The target is an acylphosphatase from Clostridium, a small enzyme that hydrolyses acyl phosphates. The site of interest combines a helical face with neighbouring glycine-rich loops, and the binder is a 90-residue miniprotein.

Target sequence: MVRKSLIIKGKVQGVGFRFFNKLSCNGLMLTGFAKNLDNGDVLVEVQGNLSDIDKLINILYKGNGFCKTSSIKITDIPLNHNEKNFNMY

Starting binder sequence: SYEEKMEELKELAEVFKERAKEFIEIFKEKGRSKELMEESLKEFLAENIEGAAKFLGISEDEVYNKIMEVSKDNPEVHNLVEKLWKEIKQ

The predicted pose of the binder on its target:
């Protein structure tokens, strides 16, 4: 079990991107959150199995038809113990 | 133009169909409950229909009808979208 910070650049705000992350994480058994940043990026913190996080990243590059991910900066971060949900902020 | 809007609508509906198909498979493979899948996909459907309608300047019903049209070749997606949209409209 690992936790990653994803800084996602592209056309990712105002295009249903946070709901897309929530759907993906609910399916993949990943916990965390998605948050719009002031600079137009989206911050996603995500926790679970590494293979499932890799699958999420692939899904994010595919998009929902509106969003377009240009790049993702990935950073390892400490676990948040007892986290049970994926939230949108 | 109208023709450009309709082509964009078709593309968005096809992408939605492909994502829905993929998510149904993911929820099944991970052993997720049908209830969690349906609630998650309902939120996604509602947001996508609203977003596409606003983006293209057309009604939500027009977006829904296109999704139903393109999903005819996938009964699982087709029937699920019909069920979920009925629940959203309540």
């Amino acid at each position: 079990m690992v936790r990653k910070s994803l800084i996602i650049k592209g056309k990712v705000q105002g295009v249903g991107f946070r709901f897309f992350n929530k759907l993906s994480c609910n399916g993949l058994m990943l916990t965390g959150f998605a948050k719009n940043l002031d600079n137009g990026d989206v911050l996603v913190e995500v926790q679970g199995n590494l293979s499932d996080i890799d699958k999420l990243i692939n899904i994010l590059y595919k998009g929902n038809g509106f969003c377009k991910t240009s790049s993702i900066k990935i950073t390892d971060i400490p676990l948040n113990h007892n986290e049970k949900n994926f939230n949108m902020y | 133009s109208y023709e450009e809007k309709m082509e964009e609508l078709k593309e968005l509906a096809e992408v939605f169909k492909e994502r829905a198909k993929e998510f149904i498979e993911i929820f099944k493979e991970k052993g997720r409950s049908k209830e969690l899948m349906e609630e998650s996909l309902k939120e996604f459907l509602a947001e996508n229909i609203e977003g596409a309608a606003k983006f293209l300047g057309i009604s939500e019903d027009e977006v829904y009808n296109k999704i139903m049209e393109v999903s005819k070749d996938n009964p699982e997606v087709h029937n699920l979208v019909e069920k979920l949209w009925k629940e959203i409209k309540q």

The target's helical face presents F19, F20, K22, L23, N26, G27 and L28, and the loop beside it carries N64, G65 and F66. The binder meets them with two helices and the loop that joins them. All structures and binding outcomes here come from computational prediction, with nothing measured. Each design is made from the baseline, the best design so far, and compared with it.

What happens with F23L and R32I together? The binder's F23, in the first helix, lies against target F20, L23, S24 and I59. Its loop residue R32 hydrogen-bonds to the backbone of target N26 and touches G27 and M29. Computed binding goes down sharply. The design has no reliable placement on the target, so new contacts cannot be read. A smaller hydrophobic side chain and a lost hydrogen-bond donor could each be responsible.

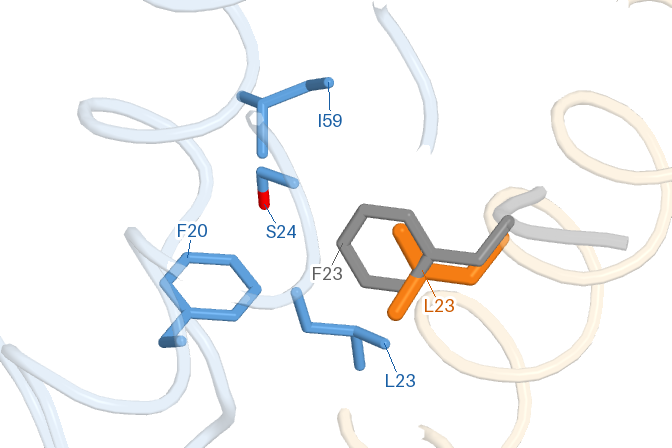
F23L beside target F20, L23, S24 and I59, with the old side chain in gray, the new one in orange and target residues in blue. These views use one predicted model apiece and draw its polar contacts as dashes; the text follows the consensus of the predictions, so the two can differ.

How do F23H and R32E fare, at the same hydrophobic patch and backbone contact? This design is a far poorer predicted binder, again without a dependable pose. Histidine keeps a ring but is more polar, and glutamate cannot donate a hydrogen bond to a backbone carbonyl. Either may matter.

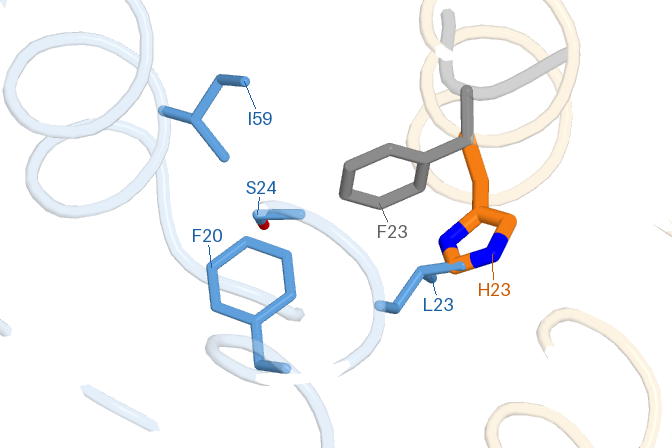
F23H, laid onto the earlier design's pose, with target F20, L23, S24 and I59.

What about R32P alone, replacing the arginine that reaches target N26, G27 and M29? Computed binding falls steeply. Proline touches only M29, and binder F27 loses target L23. The arginine probably fastens this end of the interface, although proline may also reshape the loop.

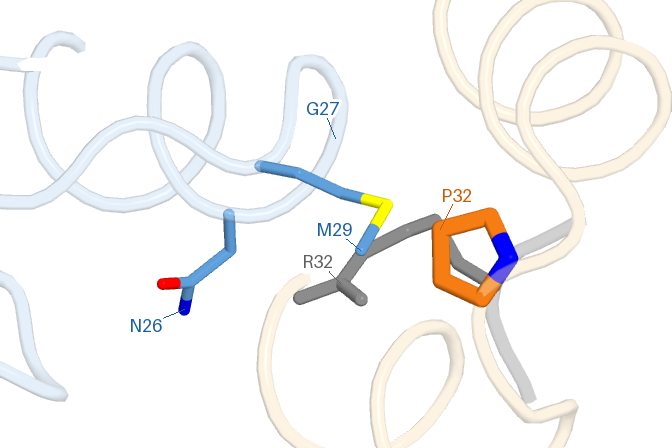
R32P with target N26, G27 and M29.

Where do L12P and E43Q lead? Binder L12, in the first helix, rests on target G65 and F66, while E43, in the second, touches F19 and forms a salt bridge with K22. Computed binding is essentially unchanged, and the baseline stays. Proline keeps both of leucine's contacts, whereas glutamine only grazes F19 and K22. The salt bridge appears dispensable in this setting.

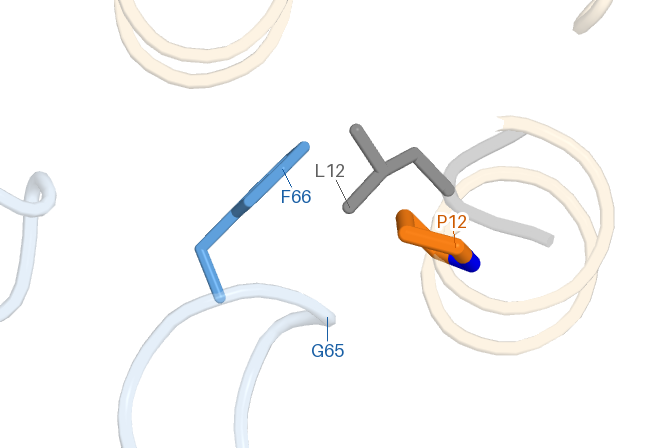
L12P with target G65 and F66.

And if the replacements are L12R and E47D? The leucine covers target G65 and F66, and E47, in the second helix, meets G16 and F19. The design is about as good a predicted binder as the baseline, which is kept. Arginine still touches F66 and aspartate F19, while both glycine contacts go. These positions seem to be forgiving edges of the interface.

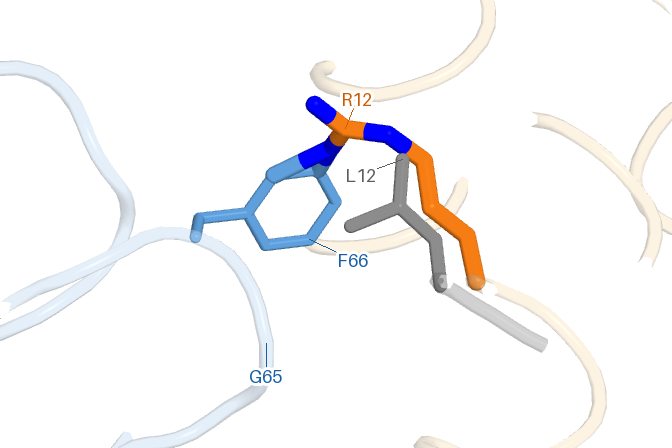
L12R with target G65 and F66.

What do E22V and F27Y do to the first helix's hold? Binder E22 pairs with target K62, and F27 sits on L23, N26 and G27. Computed binding goes down a long way. Valine makes no lasting contact, while tyrosine keeps the packing and adds hydrogen bonds to the backbone of target L23 and G27. The lost salt bridge may be the cost, or the hydroxyl may fit awkwardly despite its bonds.

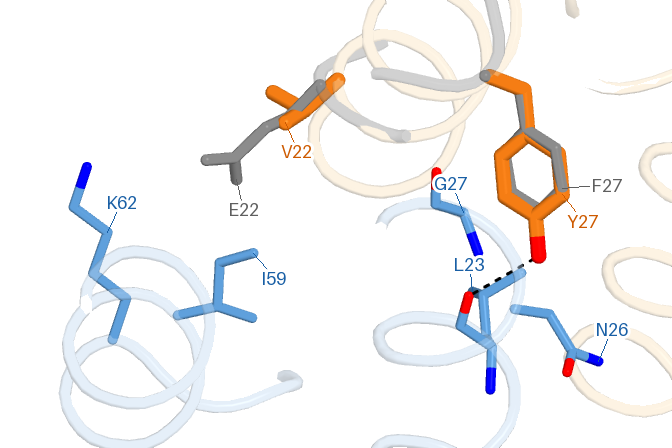
F27Y and E22V with target L23, N26, G27, I59 and K62.

How does S40I compare? This small serine in the binder's second helix touches target L23 and hydrogen-bonds to N26. The result is a much poorer predicted binder. Isoleucine touches N26 without the hydrogen bond, and binder F23 loses target F20, L23 and I59. The branched side chain probably wedges the surfaces apart.

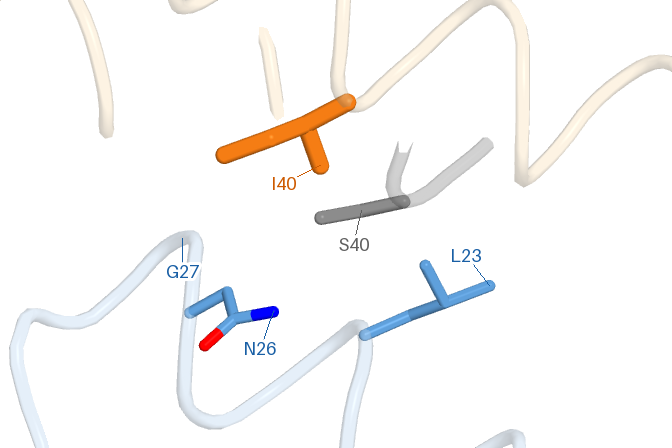
S40I with target L23, N26 and G27.

What comes of two lysines in the second helix, L36K and E47K? Binder L36 leans on target N26, and E47 on G16 and F19. Computed binding drops heavily. The lysine at 36 has no stable partner, the one at 47 keeps only F19, and binder F27, R32 and L41 each lose a contact. Since aspartate at 47 also gives up G16 without harm, the added positive charge or the missing leucine is a likelier cause.

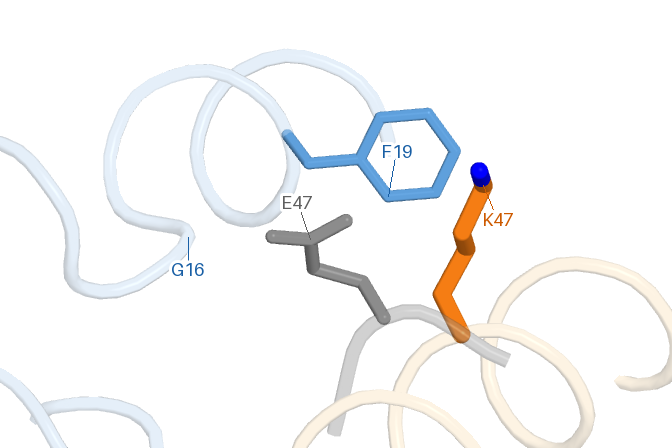
E47K with target G16 and F19.

What does G51V do, where a glycine in the second helix only brushes target F66? Computed binding goes up, and this design becomes the baseline. Valine packs against target V15 and F66. It likely fills a hydrophobic gap that glycine leaves open, and it may steady the helix too.

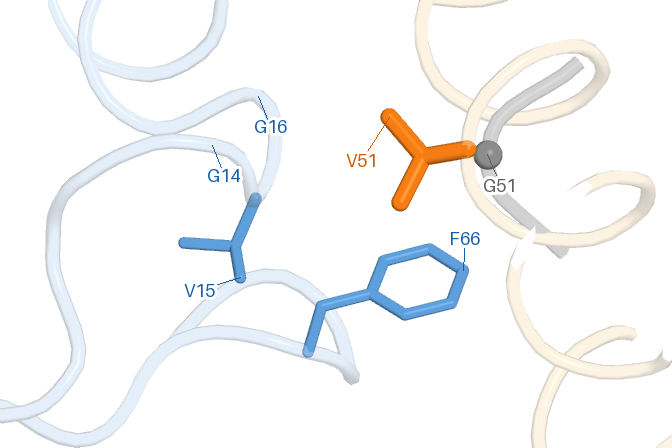
G51V with target G14, V15, G16 and F66.

How about L41Q and F55Q, both in the second helix? Binder L41 touches target L23, and F55 just reaches target K11. The design is a better predicted binder, so both replacements are carried forward. Q41 only skims L23, Q55 lightly touches target K11, V15 and F66, and binder V15 picks up target N64. Polar side chains may suit these rim positions, but such faint contacts do not explain the gain.

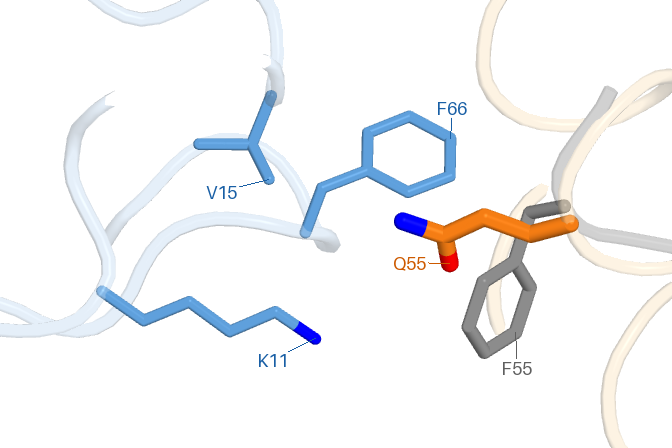
F55Q with target K11, V15 and F66.

What follows from I26A with N48P? Binder I26, in the first helix, covers target G27 and L28, and N48, in the second, touches F66. Computed binding goes down greatly, and no trustworthy pose emerges. Alanine removes hydrophobic bulk and a mid-helix proline breaks backbone hydrogen bonding, so either is a plausible cause.

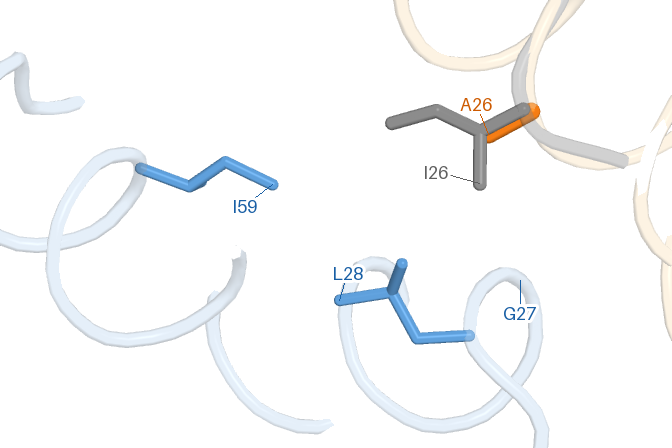
I26A, laid onto the earlier design's pose, with target G27, L28 and I59.

What is the effect of two aromatics, S40F and N48W? The serine meets target L23 and N26, and the asparagine meets F66. This is a poorer predicted binder. Binder F40 lies on target L23 and G27 without the bond to N26, while W48 keeps F66 and hydrogen-bonds to the backbone of N64. Binder F23 slips off target F20 and L23, much as with S40I, which suggests that bulk at 40 displaces it.

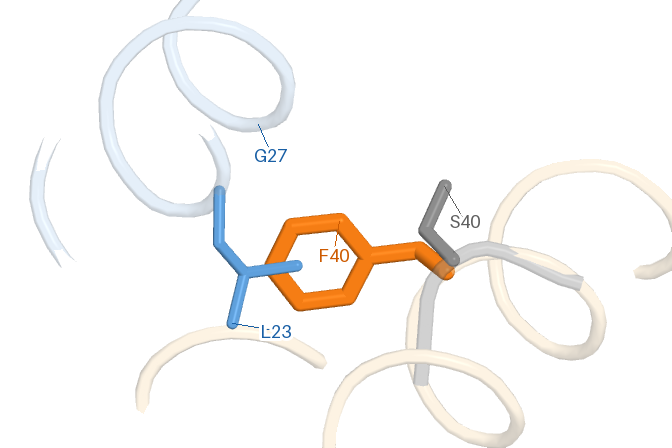
S40F with target L23 and G27, the old binder laid onto the new pose.

And E11K with N48Q? Binder E11, in the first helix, has no regular target partner, and N48 touches F66. Computed binding rises, and both replacements join the baseline. The new lysine makes no steady contact either. Q48 keeps F66, packs against target N64 and hydrogen-bonds to its side chain and backbone, while binder E43 and F44 add packing on K22 and F19. Glutamine's extra reach is the likely explanation, though the charge change at 11 may contribute.

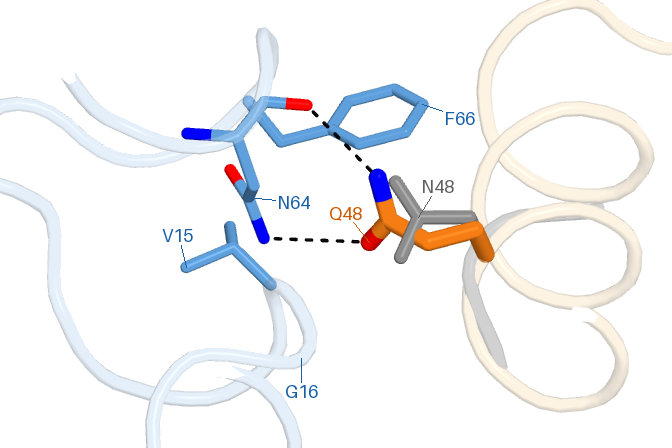
N48Q with target V15, G16, N64 and F66.

What does K30E bring? This lysine, at the end of the binder's first helix, lies along target L28 and M29 and forms a salt bridge with D52. The design is a far poorer predicted binder, with no convincing pose. Reversing the charge presumably turns attraction to D52 into repulsion.

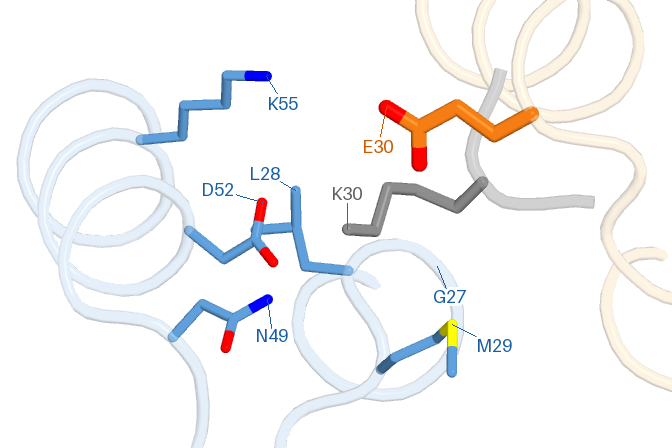
K30E, laid onto the earlier design's pose, with target G27, L28, M29, N49, D52 and K55.

How does F44N fare, given that this second-helix phenylalanine touches target F19, F20, L23 and N64? Computed binding holds about level, and the baseline is retained. Asparagine keeps only L23, which binder Q41 now also packs against. The contacts do not explain this tolerance, and they show that a well-connected residue need not be essential.

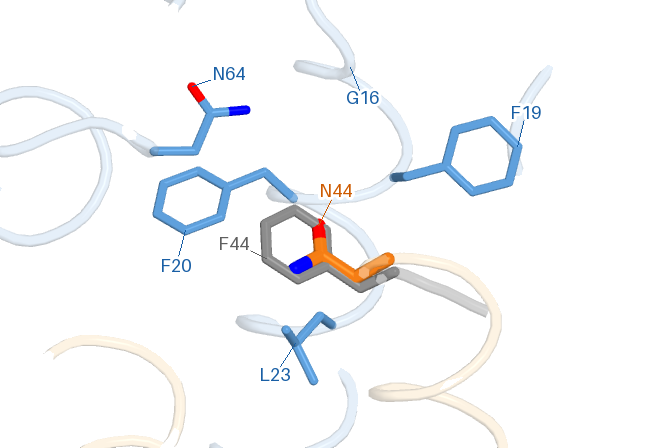
F44N with target G16, F19, F20, L23 and N64.

What about F23A with F27M? Between them, these binder rings cover target F20, L23, S24, N26, G27 and I59. Computed binding goes down by a wide margin. Alanine scarcely reaches target L23, and methionine finds no steady contact. Binder M37 now meets N26 and G27, but evidently cannot make up for the lost aromatic surface.

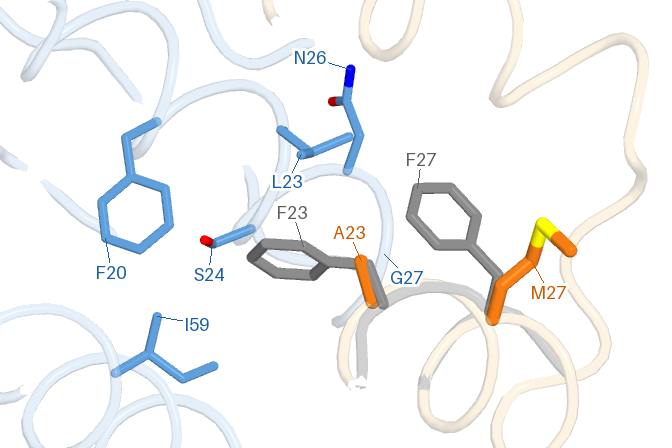
F23A and F27M with target F20, L23, S24, N26, G27 and I59.

Where do E43S and F44I leave things? Binder E43 touches target F19 and pairs with K22, and F44 spans F19, F20, L23 and N64. They give a much poorer predicted binder. Serine keeps only F19, isoleucine keeps all but N64, and binder Q48 loses its whole hold on N64. Other designs give up the salt bridge or the ring without penalty, so the cause may be their joint loss or the disturbance of Q48.

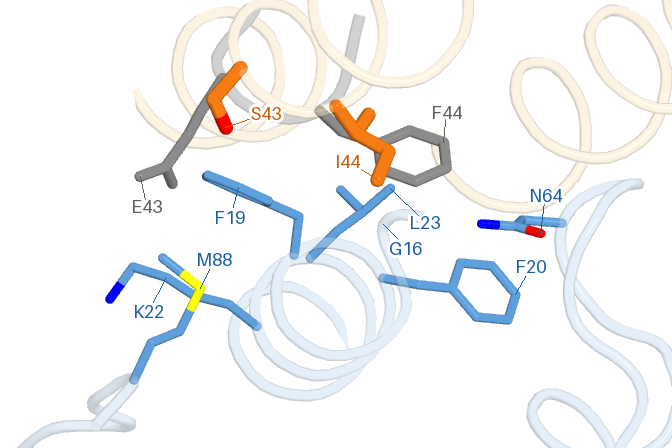
F44I and E43S with target G16, F19, F20, K22, L23, N64 and M88.

What happens with L36P and A52Q in the second helix? In this baseline, binder L36 only grazes target N26, and A52 sits against F66. Computed binding falls a great deal. Proline has no stable contact and glutamine still touches F66, but binder F27 loses target N26, and Q48 loses its bond to the N64 backbone. A distorted helix or crowding near F66 could be shifting the binder.

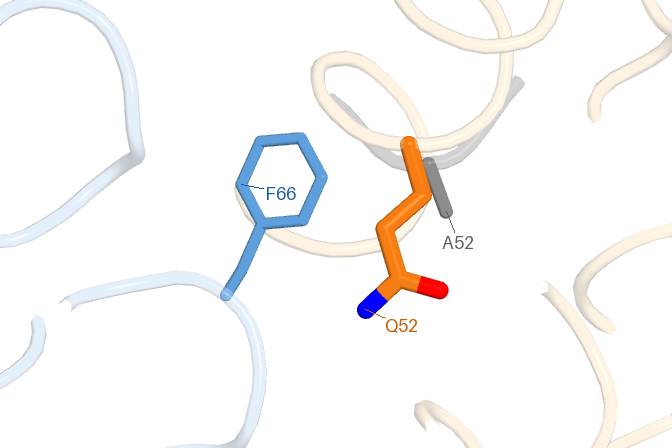
A52Q with target F66.

The best design overall carries E11K, L41Q, N48Q, G51V and F55Q. It is a far better predicted binder than the start, and its interface is confidently modelled.

Final binder sequence: SYEEKMEELKKLAEVFKERAKEFIEIFKEKGRSKELMEESQKEFLAEQIEVAAKQLGISEDEVYNKIMEVSKDNPEVHNLVEKLWKEIKQ

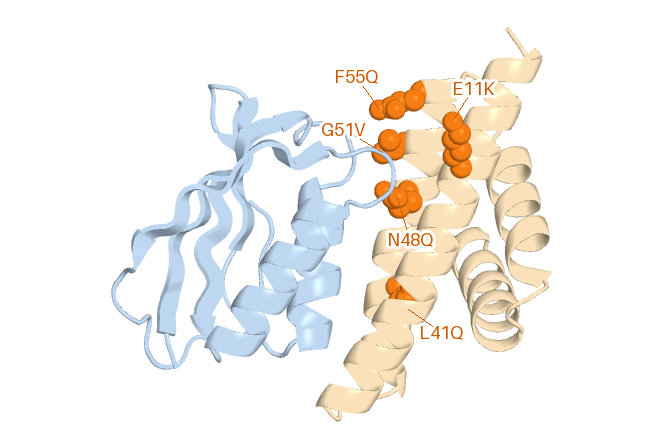
The final complex, with the target in pale blue, the binder in pale orange and the side chains that differ from the start as orange spheres.

On the target's helical face, the predictions favor keeping the binder's hydrophobic F23, I26 and F27, although each is tested only alongside another replacement. Single replacements give firmer support to three polar anchors: a positive charge at 30 facing target D52, arginine at 32 reaching the backbone of N26, and a small hydrogen-bonding serine at 40 beside N26. Binder E22, opposite target K62, is probably worth keeping too.

At the target's loops, they favor a compact hydrophobic side chain at binder position 51, against target V15 and F66, and probably glutamine at 48 to reach N64. Glutamine also suits the rim at 41 and 55, while 12, 43, 44 and 47 accept some replacements but not every combination. The predictions argue against bulk at 40, a negative charge at 30 and proline at 32, and, less certainly, against proline or lysine at 36, proline at 48 and shrinking the rings at 23 and 27.